The starting design is a nanobody (VHH) modelled against the molybdenum cofactor biosynthesis protein MoaE from Desulfurococcaceae. All structures and outcomes here come from computation, not experiment, and residues are numbered sequentially along each chain.

Target: MKSFYYLQLPVVNVVVETRIATEAVDVNSIISKLTESSREGCGALVMFMGFVKGVVEGNEVRSLTYEAYESLAVKVMNDIANDLLKTFKVRDLIIIHRVGKLKPRDPTIYIFVTAPEREEAFKAAQLALERVKHEVPIFKLEERSDGSYWVVGDRRRIPSSRS

Starting design: QVQLVESGGGLVQAGGSLRLSCAASGFIFDIAFMHWYRQAPGKEREWVAAIGPEGGGTHYADSVKGRFTISRDNAKNTVYLQMNSLKPEDTAVYYCNVLIPGEGPGFLEYWGQGTQVTVSA

Co-folded model of the target and the binder:
Amino acid sequence: MKSFYYLQLPVVNVVVETRIATEAVDVNSIISKLTESSREGCGALVMFMGFVKGVVEGNEVRSLTYEAYESLAVKVMNDIANDLLKTFKVRDLIIIHRVGKLKPRDPTIYIFVTAPEREEAFKAAQLALERVKHEVPIFKLEERSDGSYWVVGDRRRIPSSRS
Amino acid sequence: QVQLVESGGGLVQAGGSLRLSCAASGFIFDIAFMHWYRQAPGKEREWVAAIGPEGGGTHYADSVKGRFTISRDNAKNTVYLQMNSLKPEDTAVYYCNVLIPGEGPGFLEYWGQGTQVTVSA
């Protein structure tokens, strides 16, 4: 008797993605895709989005220009993502960093993490952000009303002779 | 002027160790991304290791993971490459490299003169 076959639910593939982008991403599309992991036992999605500040140290920000050493930047982001997947009980991990000249309110970085438990998702997202800021060769030039500054690791601003 | 001066190369037997140094000057060292590259005879220059500006993460080519360690001493403006368990395949000229922000588009990339490492069977 071969009248019936056992049906299997479609497999939801794990998403691990690191890349450099010039354009803003479709956040709603990404979230919709990642919540498919509910079928695999996930119940948490954490997203971090950085965006260009309008004011720094009392001065108007005109633009923030990101430049990356792209091949190494992507390799470093991928190494970070893989390390976090080994460290935390998380499923999907996406890191997208923008490059080019950005204006106040423009998104700069996106991080998405899914997990069965929210605590692991928050921890992985937080550490992903910290490691990207300190380890990835991405430079940013901040053009303000009072001058231009290279920004290193969010903390150190070094005046630039060009604006 | 940006200067990178490598030292510590030499001849070593397989299984041995060497420590390379790169003395840097002419730029703000503690904000720089520092790298080691190598070029074997007849091959293209290949990346070996990277270290971030605040003593942050280190990253390695798969061929050297677990054997090589990059480090930096910001007080001495020096980057190191500790090479352990050396293999004949590690024979190359090793170059120090720095990326710093340019005044125009892109990065400024600077290279040292290189130091020869030869690993005998």

The binder sits across helices, strands and the loops joining them. In CDR1, Ile28 and Ile31 lie against the target's Ile158, Asp30 pairs with its Arg156, and Phe33 covers its Val136, Pro137 and Phe139. The binder's His35 and Trp47 meet the target's Leu72, while His59 of CDR2 hydrogen-bonds to the helical Asp79 and Glu135. CDR3 spreads over the target's aromatic Tyr69, Phe139 and Trp150.

The first design combines E54F and F107Y. The binder's Glu54, in CDR2, only grazes the target's Val152, while Phe107, in CDR3, rests on the target's Glu67, Ala68, Tyr69 and Phe139. The predicted effect is better engagement, and this design becomes the incumbent. Phe54 settles against Val152, Tyr107 keeps the two aromatic partners, and the binder's Pro105 reaches the target's Leu141. A ring plausibly suits valine better than a carboxylate does, though either edit could be responsible.

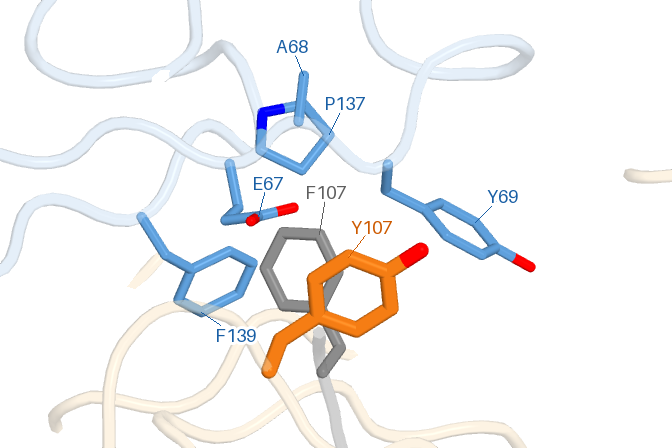
F107Y beside the target's Tyr69 and Phe139, with the old side chain gray, the new one orange and target residues blue. These views use one predicted model apiece and draw its polar contacts as dashes; a bond that most other predictions lack is treated as absent in the text.

G57D puts an acid in CDR2, where Gly57 lightly contacts the target's Glu135. Were the binder to take it on, the predicted result would be a large loss of binding, so the incumbent stays. The variant has no reliable pose from which to read contacts. Crowding and repulsion from Glu135 are both reasonable guesses.

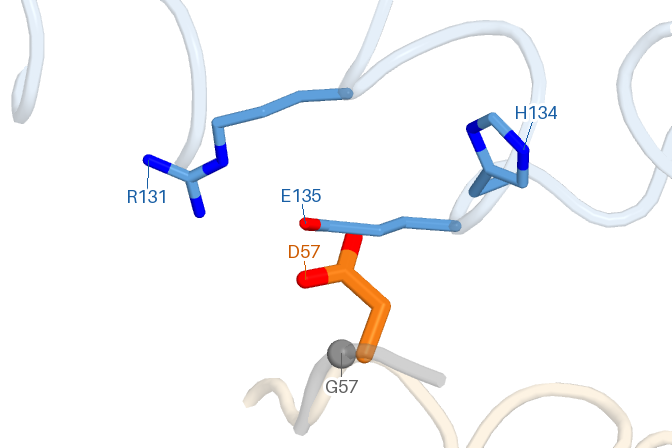
G57D, laid onto the earlier design's pose, near the target's Arg131, His134 and Glu135.

P101D replaces the CDR3 proline that lies against the target's Phe139 and Trp150. It renders the modelled binder far less sticky and is dropped. Asp101 keeps only Trp150, and the binder's Phe54 leaves Val152. New backbone hydrogen bonds from the binder's Gly102 and Gly106 to the target's Arg162 and Glu67 do not compensate. Proline probably offers these aromatics a nonpolar face, and the loop a stiffness, that an acid cannot.

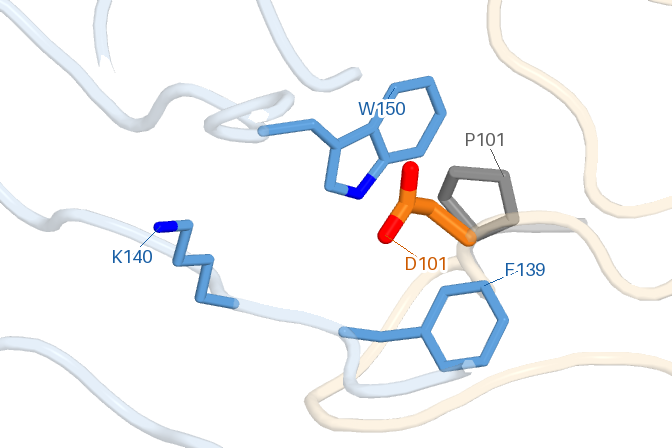
P101D with the target's Phe139, Lys140 and Trp150.

P101E changes the same proline, together with G104Y at a CDR3 glycine that skims the target's Leu141 and Trp150. Once both are made, the binder is expected to grip more loosely than the incumbent, which stands. Glu101 retains both aromatic contacts, and Tyr104 meets Leu141 and hydrogen-bonds to the target's Glu143. However, the binder's Pro105 loses Leu141, and its Lys65 approaches the target's like-charged Lys75. An acid at 101 is again a suspect, although the tyrosine's share is unknown.

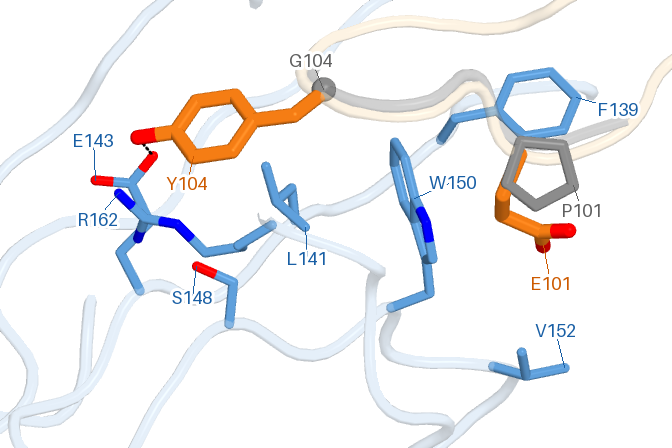
G104Y and P101E near the target's Phe139, Leu141, Glu143 and Trp150.

The next design pairs G52T with E109L. Gly52, in CDR2, brushes the target's His134, and Glu109, in CDR3, both leans on and hydrogen-bonds to its Tyr69. Carrying these edits, the binder forms a much weaker predicted interaction, and neither is kept. Thr52 contacts the target's Glu135 and the binder's Asp62 gains a salt bridge to Lys75, but Leu109 scarcely reaches Tyr69. The lost hydrogen bond may be the cost, or the added bulk at 52.

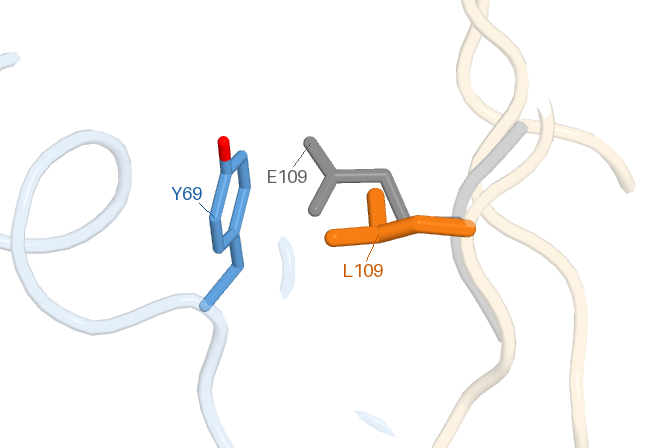
E109L beside the target's Tyr69.

P53I alters a CDR2 proline that makes only glancing contact with the target's His134. This variant's computed binding outperforms the incumbent's, and it takes over. Ile53 nestles against His134 and forms a backbone-to-backbone hydrogen bond with it. Nearby, the binder's Phe54 gains His134, Phe33 gains Glu135 and Ile31 gains Arg156. Proline has no amide hydrogen and restricts the backbone, so replacing it probably lets this loop seat against the helix.

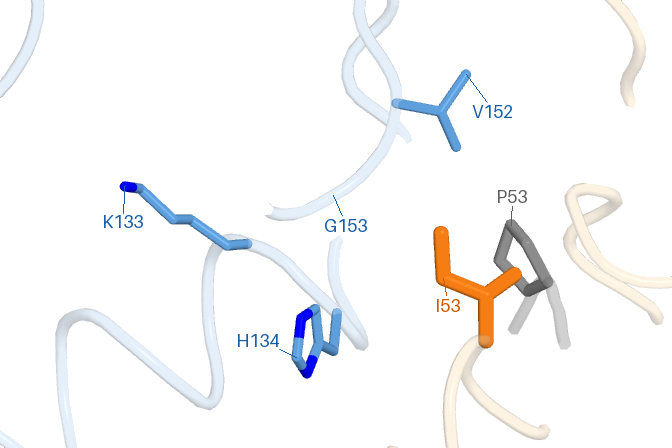
P53I with the target's Lys133, His134, Val152 and Gly153.

E103R and L108A change two CDR3 residues with no lasting target contact. Predicted engagement is comparable to the incumbent's, so they are not adopted. Arg103 grazes the target's Trp150 and Ala108 remains out of contact. The binder's Gly106 and Tyr107 pick up Glu67, and its Asp30 regains the salt bridge to Arg156, without evident benefit. Both edited positions appear peripheral.

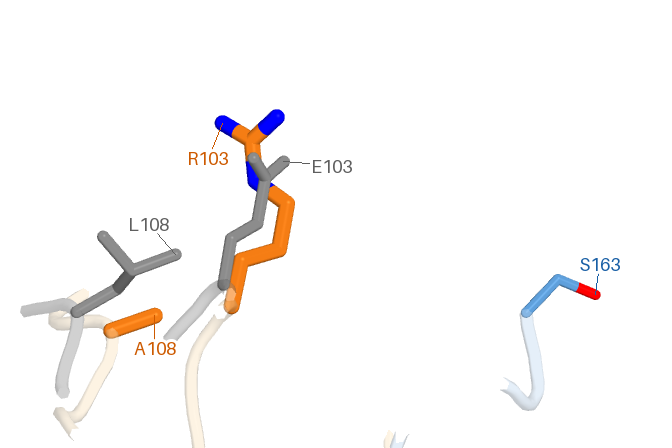
E103R and L108A with the target's Ser163.

E103R then comes alone, again replacing the uninvolved glutamate. Were the binder to adopt it, essentially no change in binding would be expected, and the incumbent remains. Arg103 now brushes the target's Ser160 and Ser163, and the Asp30 salt bridge again appears. With no firm partner, the charge at 103 seems to matter little.

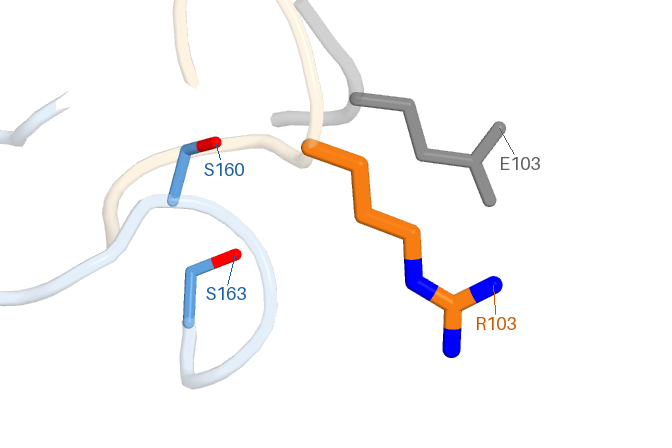
E103R near the target's Ser160 and Ser163.

F33K and G57Q come together. The binder's Phe33 covers the target from Glu135 to Pro137, plus Phe139, and the backbone of Gly57 now hydrogen-bonds to Glu135. The pair makes the binder far less sticky in the model and is discarded. Lys33 hydrogen-bonds to the backbone of the target's Val136 and Ile138 but gives up Phe139 and Glu135. Gln57 touches Glu135 without the backbone bond, and the binder's Ile31, Phe54 and Pro105 each lose a contact. A charge on this greasy patch could be costly, and so could any side chain at 57, as G57D also suggests.

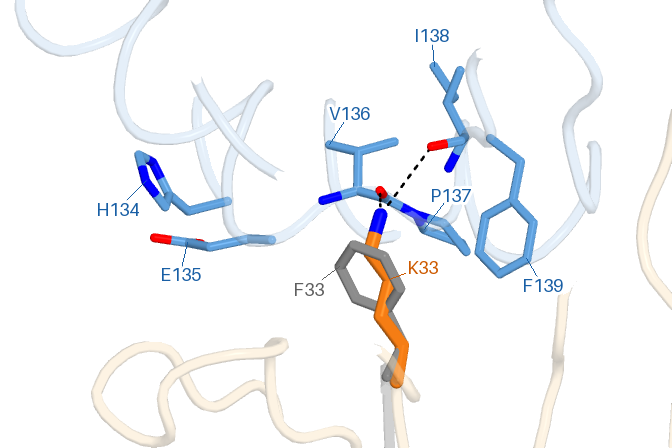
F33K along the target's stretch from His134 to Phe139.

D30W and I100F introduce aromatics in CDR1 and CDR3, where Asp30 is now only marginally in contact with the target's Arg156, and Ile100 with its Phe139. With both made, the binder is predicted to grip about as tightly as the incumbent, which is retained. Trp30 finds the target's Ile158, the binder's Ile31 loses Arg156, and Phe100 still only skims Phe139. Extra bulk at these edges apparently buys little.

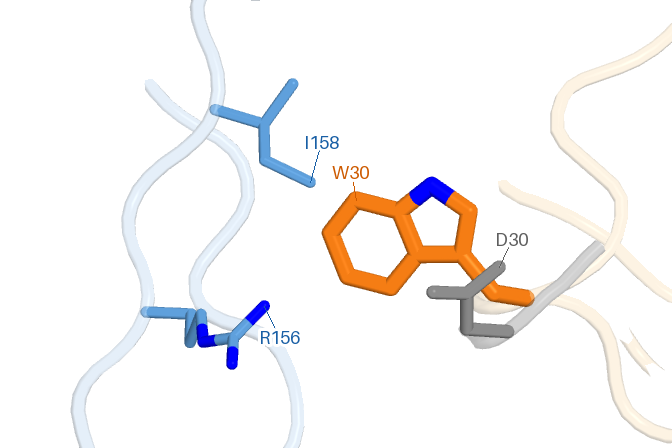
D30W with the target's Arg156 and Ile158.

I53F enlarges the binder residue that lies against the target's His134 and shares a backbone hydrogen bond with it. Carrying it, the binder forms a weaker computed interaction, so isoleucine stays. Phe53 preserves both contacts and adds Val152, and Asp30 pairs with Arg156, while the binder's Phe54 loses the target's Gly153. These contacts do not readily explain the loss, though two adjacent rings may fit less comfortably.

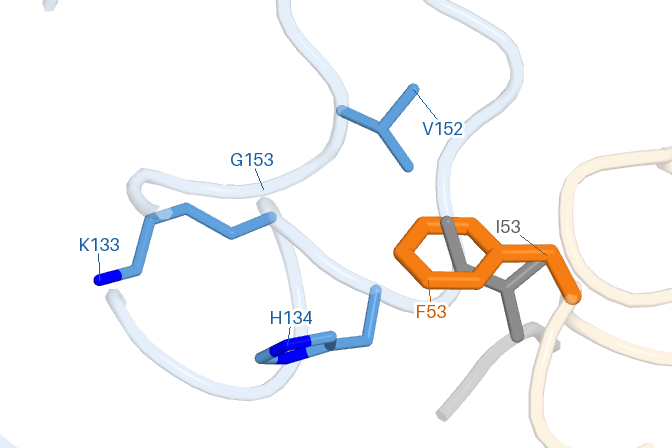
I53F among the target's Lys133, His134, Val152 and Gly153.

F54Q and H59Y both fall in CDR2. Phe54 rests on the target's His134, Val152 and Gly153, while His59 contacts its Val76, Asp79 and Ile80 and hydrogen-bonds to Asp79 and Glu135. The variant's predicted binding falls far short of the incumbent's, and it is set aside. Gln54 merely brushes His134 and Arg156. Tyr59 keeps the bond to Glu135 but trades the one to Asp79 for one to the target's Arg131. Losing the nonpolar cover at 54 fits the earlier gain with E54F, but histidine may also suit the two acids better than tyrosine does.

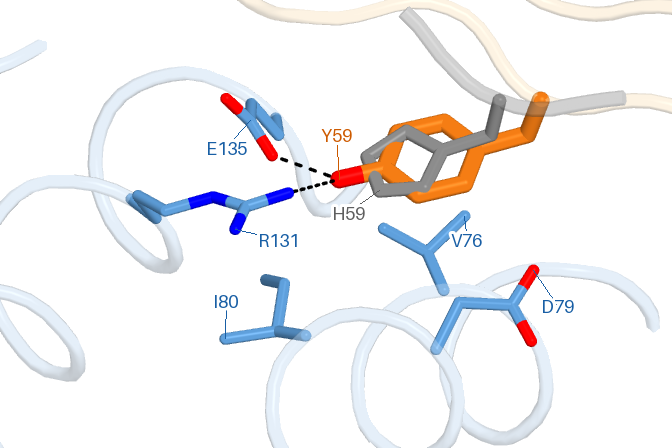
H59Y with the target's Val76, Asp79, Ile80, Arg131 and Glu135.

I53G removes the side chain lying against the target's His134, while Y107F takes the hydroxyl off the ring that meets its Ala68, Tyr69 and Phe139. The computed effect is sharply reduced engagement, leaving the incumbent in place. Phe107 keeps all three partners, whereas Gly53 loses the backbone bond and hardly contacts His134. The binder's Ile31 and Pro105 also lose contacts. I suspect position 53, where being free of proline seems insufficient without a side chain to steady the loop, but the edits are not separated.

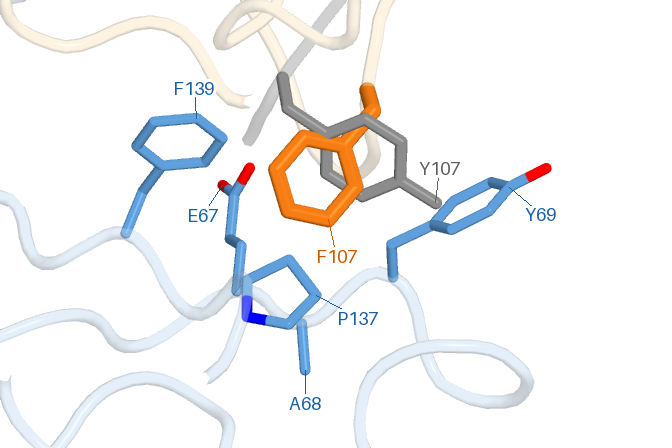
Y107F with the target's Glu67, Ala68, Tyr69, Pro137 and Phe139.

F33M and I100L are both nonpolar swaps, at the binder's ring over Glu135, Val136, Pro137 and Phe139 and at the isoleucine just within reach of Phe139. Were the binder to take them on, predicted binding would be about the same, so the incumbent holds. Met33 trades the target's Phe139 for His134, and Leu100 remains marginal. Position 33 seems to need a sizeable hydrophobic group, though not necessarily a ring.

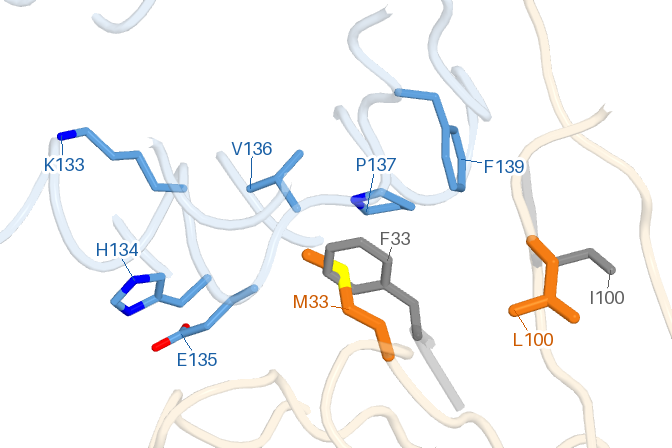
F33M and I100L near the target's His134, Glu135, Val136, Pro137 and Phe139.

M34L in CDR1 and G55N in CDR2 change residues that have no persistent contact with the target. They render the modelled binder stickier, and this design becomes the incumbent. Neither new residue engages the target. The binder's Ile53 gains Val152, while Ile31 loses Arg156 and Phe54 loses Gly153. The contacts do not account for the gain, which may reflect internal packing or loop shape, and neither edit can be credited alone.

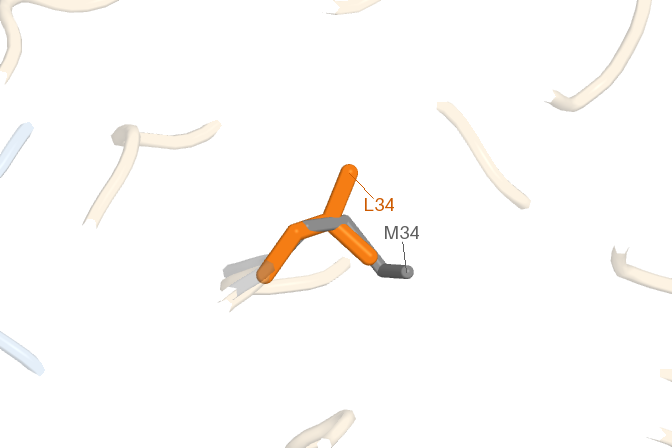
M34L, with no target residue close enough to be drawn.

G104D places an acid at the CDR3 glycine that grazes the target's Leu141. Once it is made, the binder is expected to hold on about as tightly as the incumbent, and the edit is not kept. Asp104 forms a salt bridge with the target's Arg162. That arginine is near the chain end, where mobility and solvent could make the pairing worth little.

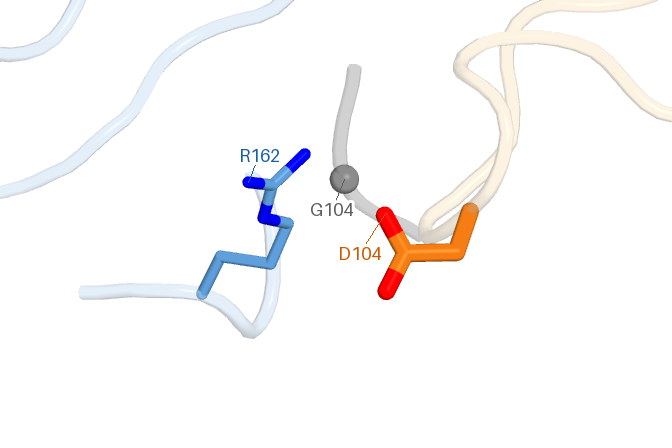
G104D, with the old binder laid onto the new pose, beside the target's Arg162.

The best design overall carries M34L, P53I, E54F, G55N and F107Y. It is predicted to bind far better than the start, with a confidently modelled interface.

Final design: QVQLVESGGGLVQAGGSLRLSCAASGFIFDIAFLHWYRQAPGKEREWVAAIGIFNGGTHYADSVKGRFTISRDNAKNTVYLQMNSLKPEDTAVYYCNVLIPGEGPGYLEYWGQGTQVTVSA

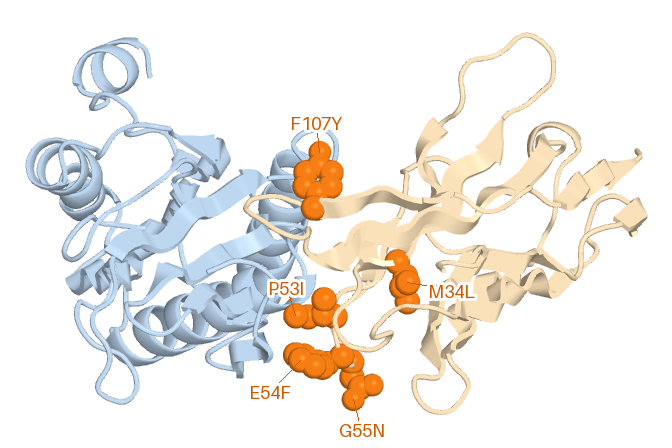
The whole final complex, with the target pale blue, the binder pale orange and side chains that differ from the start as orange spheres.

For this target, the predictions favor nonpolar cover anchored by a few hydrogen bonds. Around the target's His134 and Val152, they favor isoleucine at binder position 53, with its backbone bond, and phenylalanine at 54. Position 33 suits phenylalanine or methionine over the target's Val136 and Pro137. In CDR3, Leu99, Pro101 and an aromatic at 107 cover the target's Tyr69, Phe139 and Trp150. Gly57, His59 and Glu109 are worth keeping for their bonds to the target's Glu135, Asp79 and Tyr69, and Leu34 with Asn55 is favored as a pair.

The predictions disfavor acids at 57 and 101, and proline or phenylalanine at 53. On the less certain evidence of paired edits, they also disfavor glycine at 53, lysine at 33, glutamine at 54 or 57, and the combination of Thr52 with Leu109. Added bulk at 30 and 100, arginine at 103 and a peripheral salt bridge from 104 bring no predicted benefit.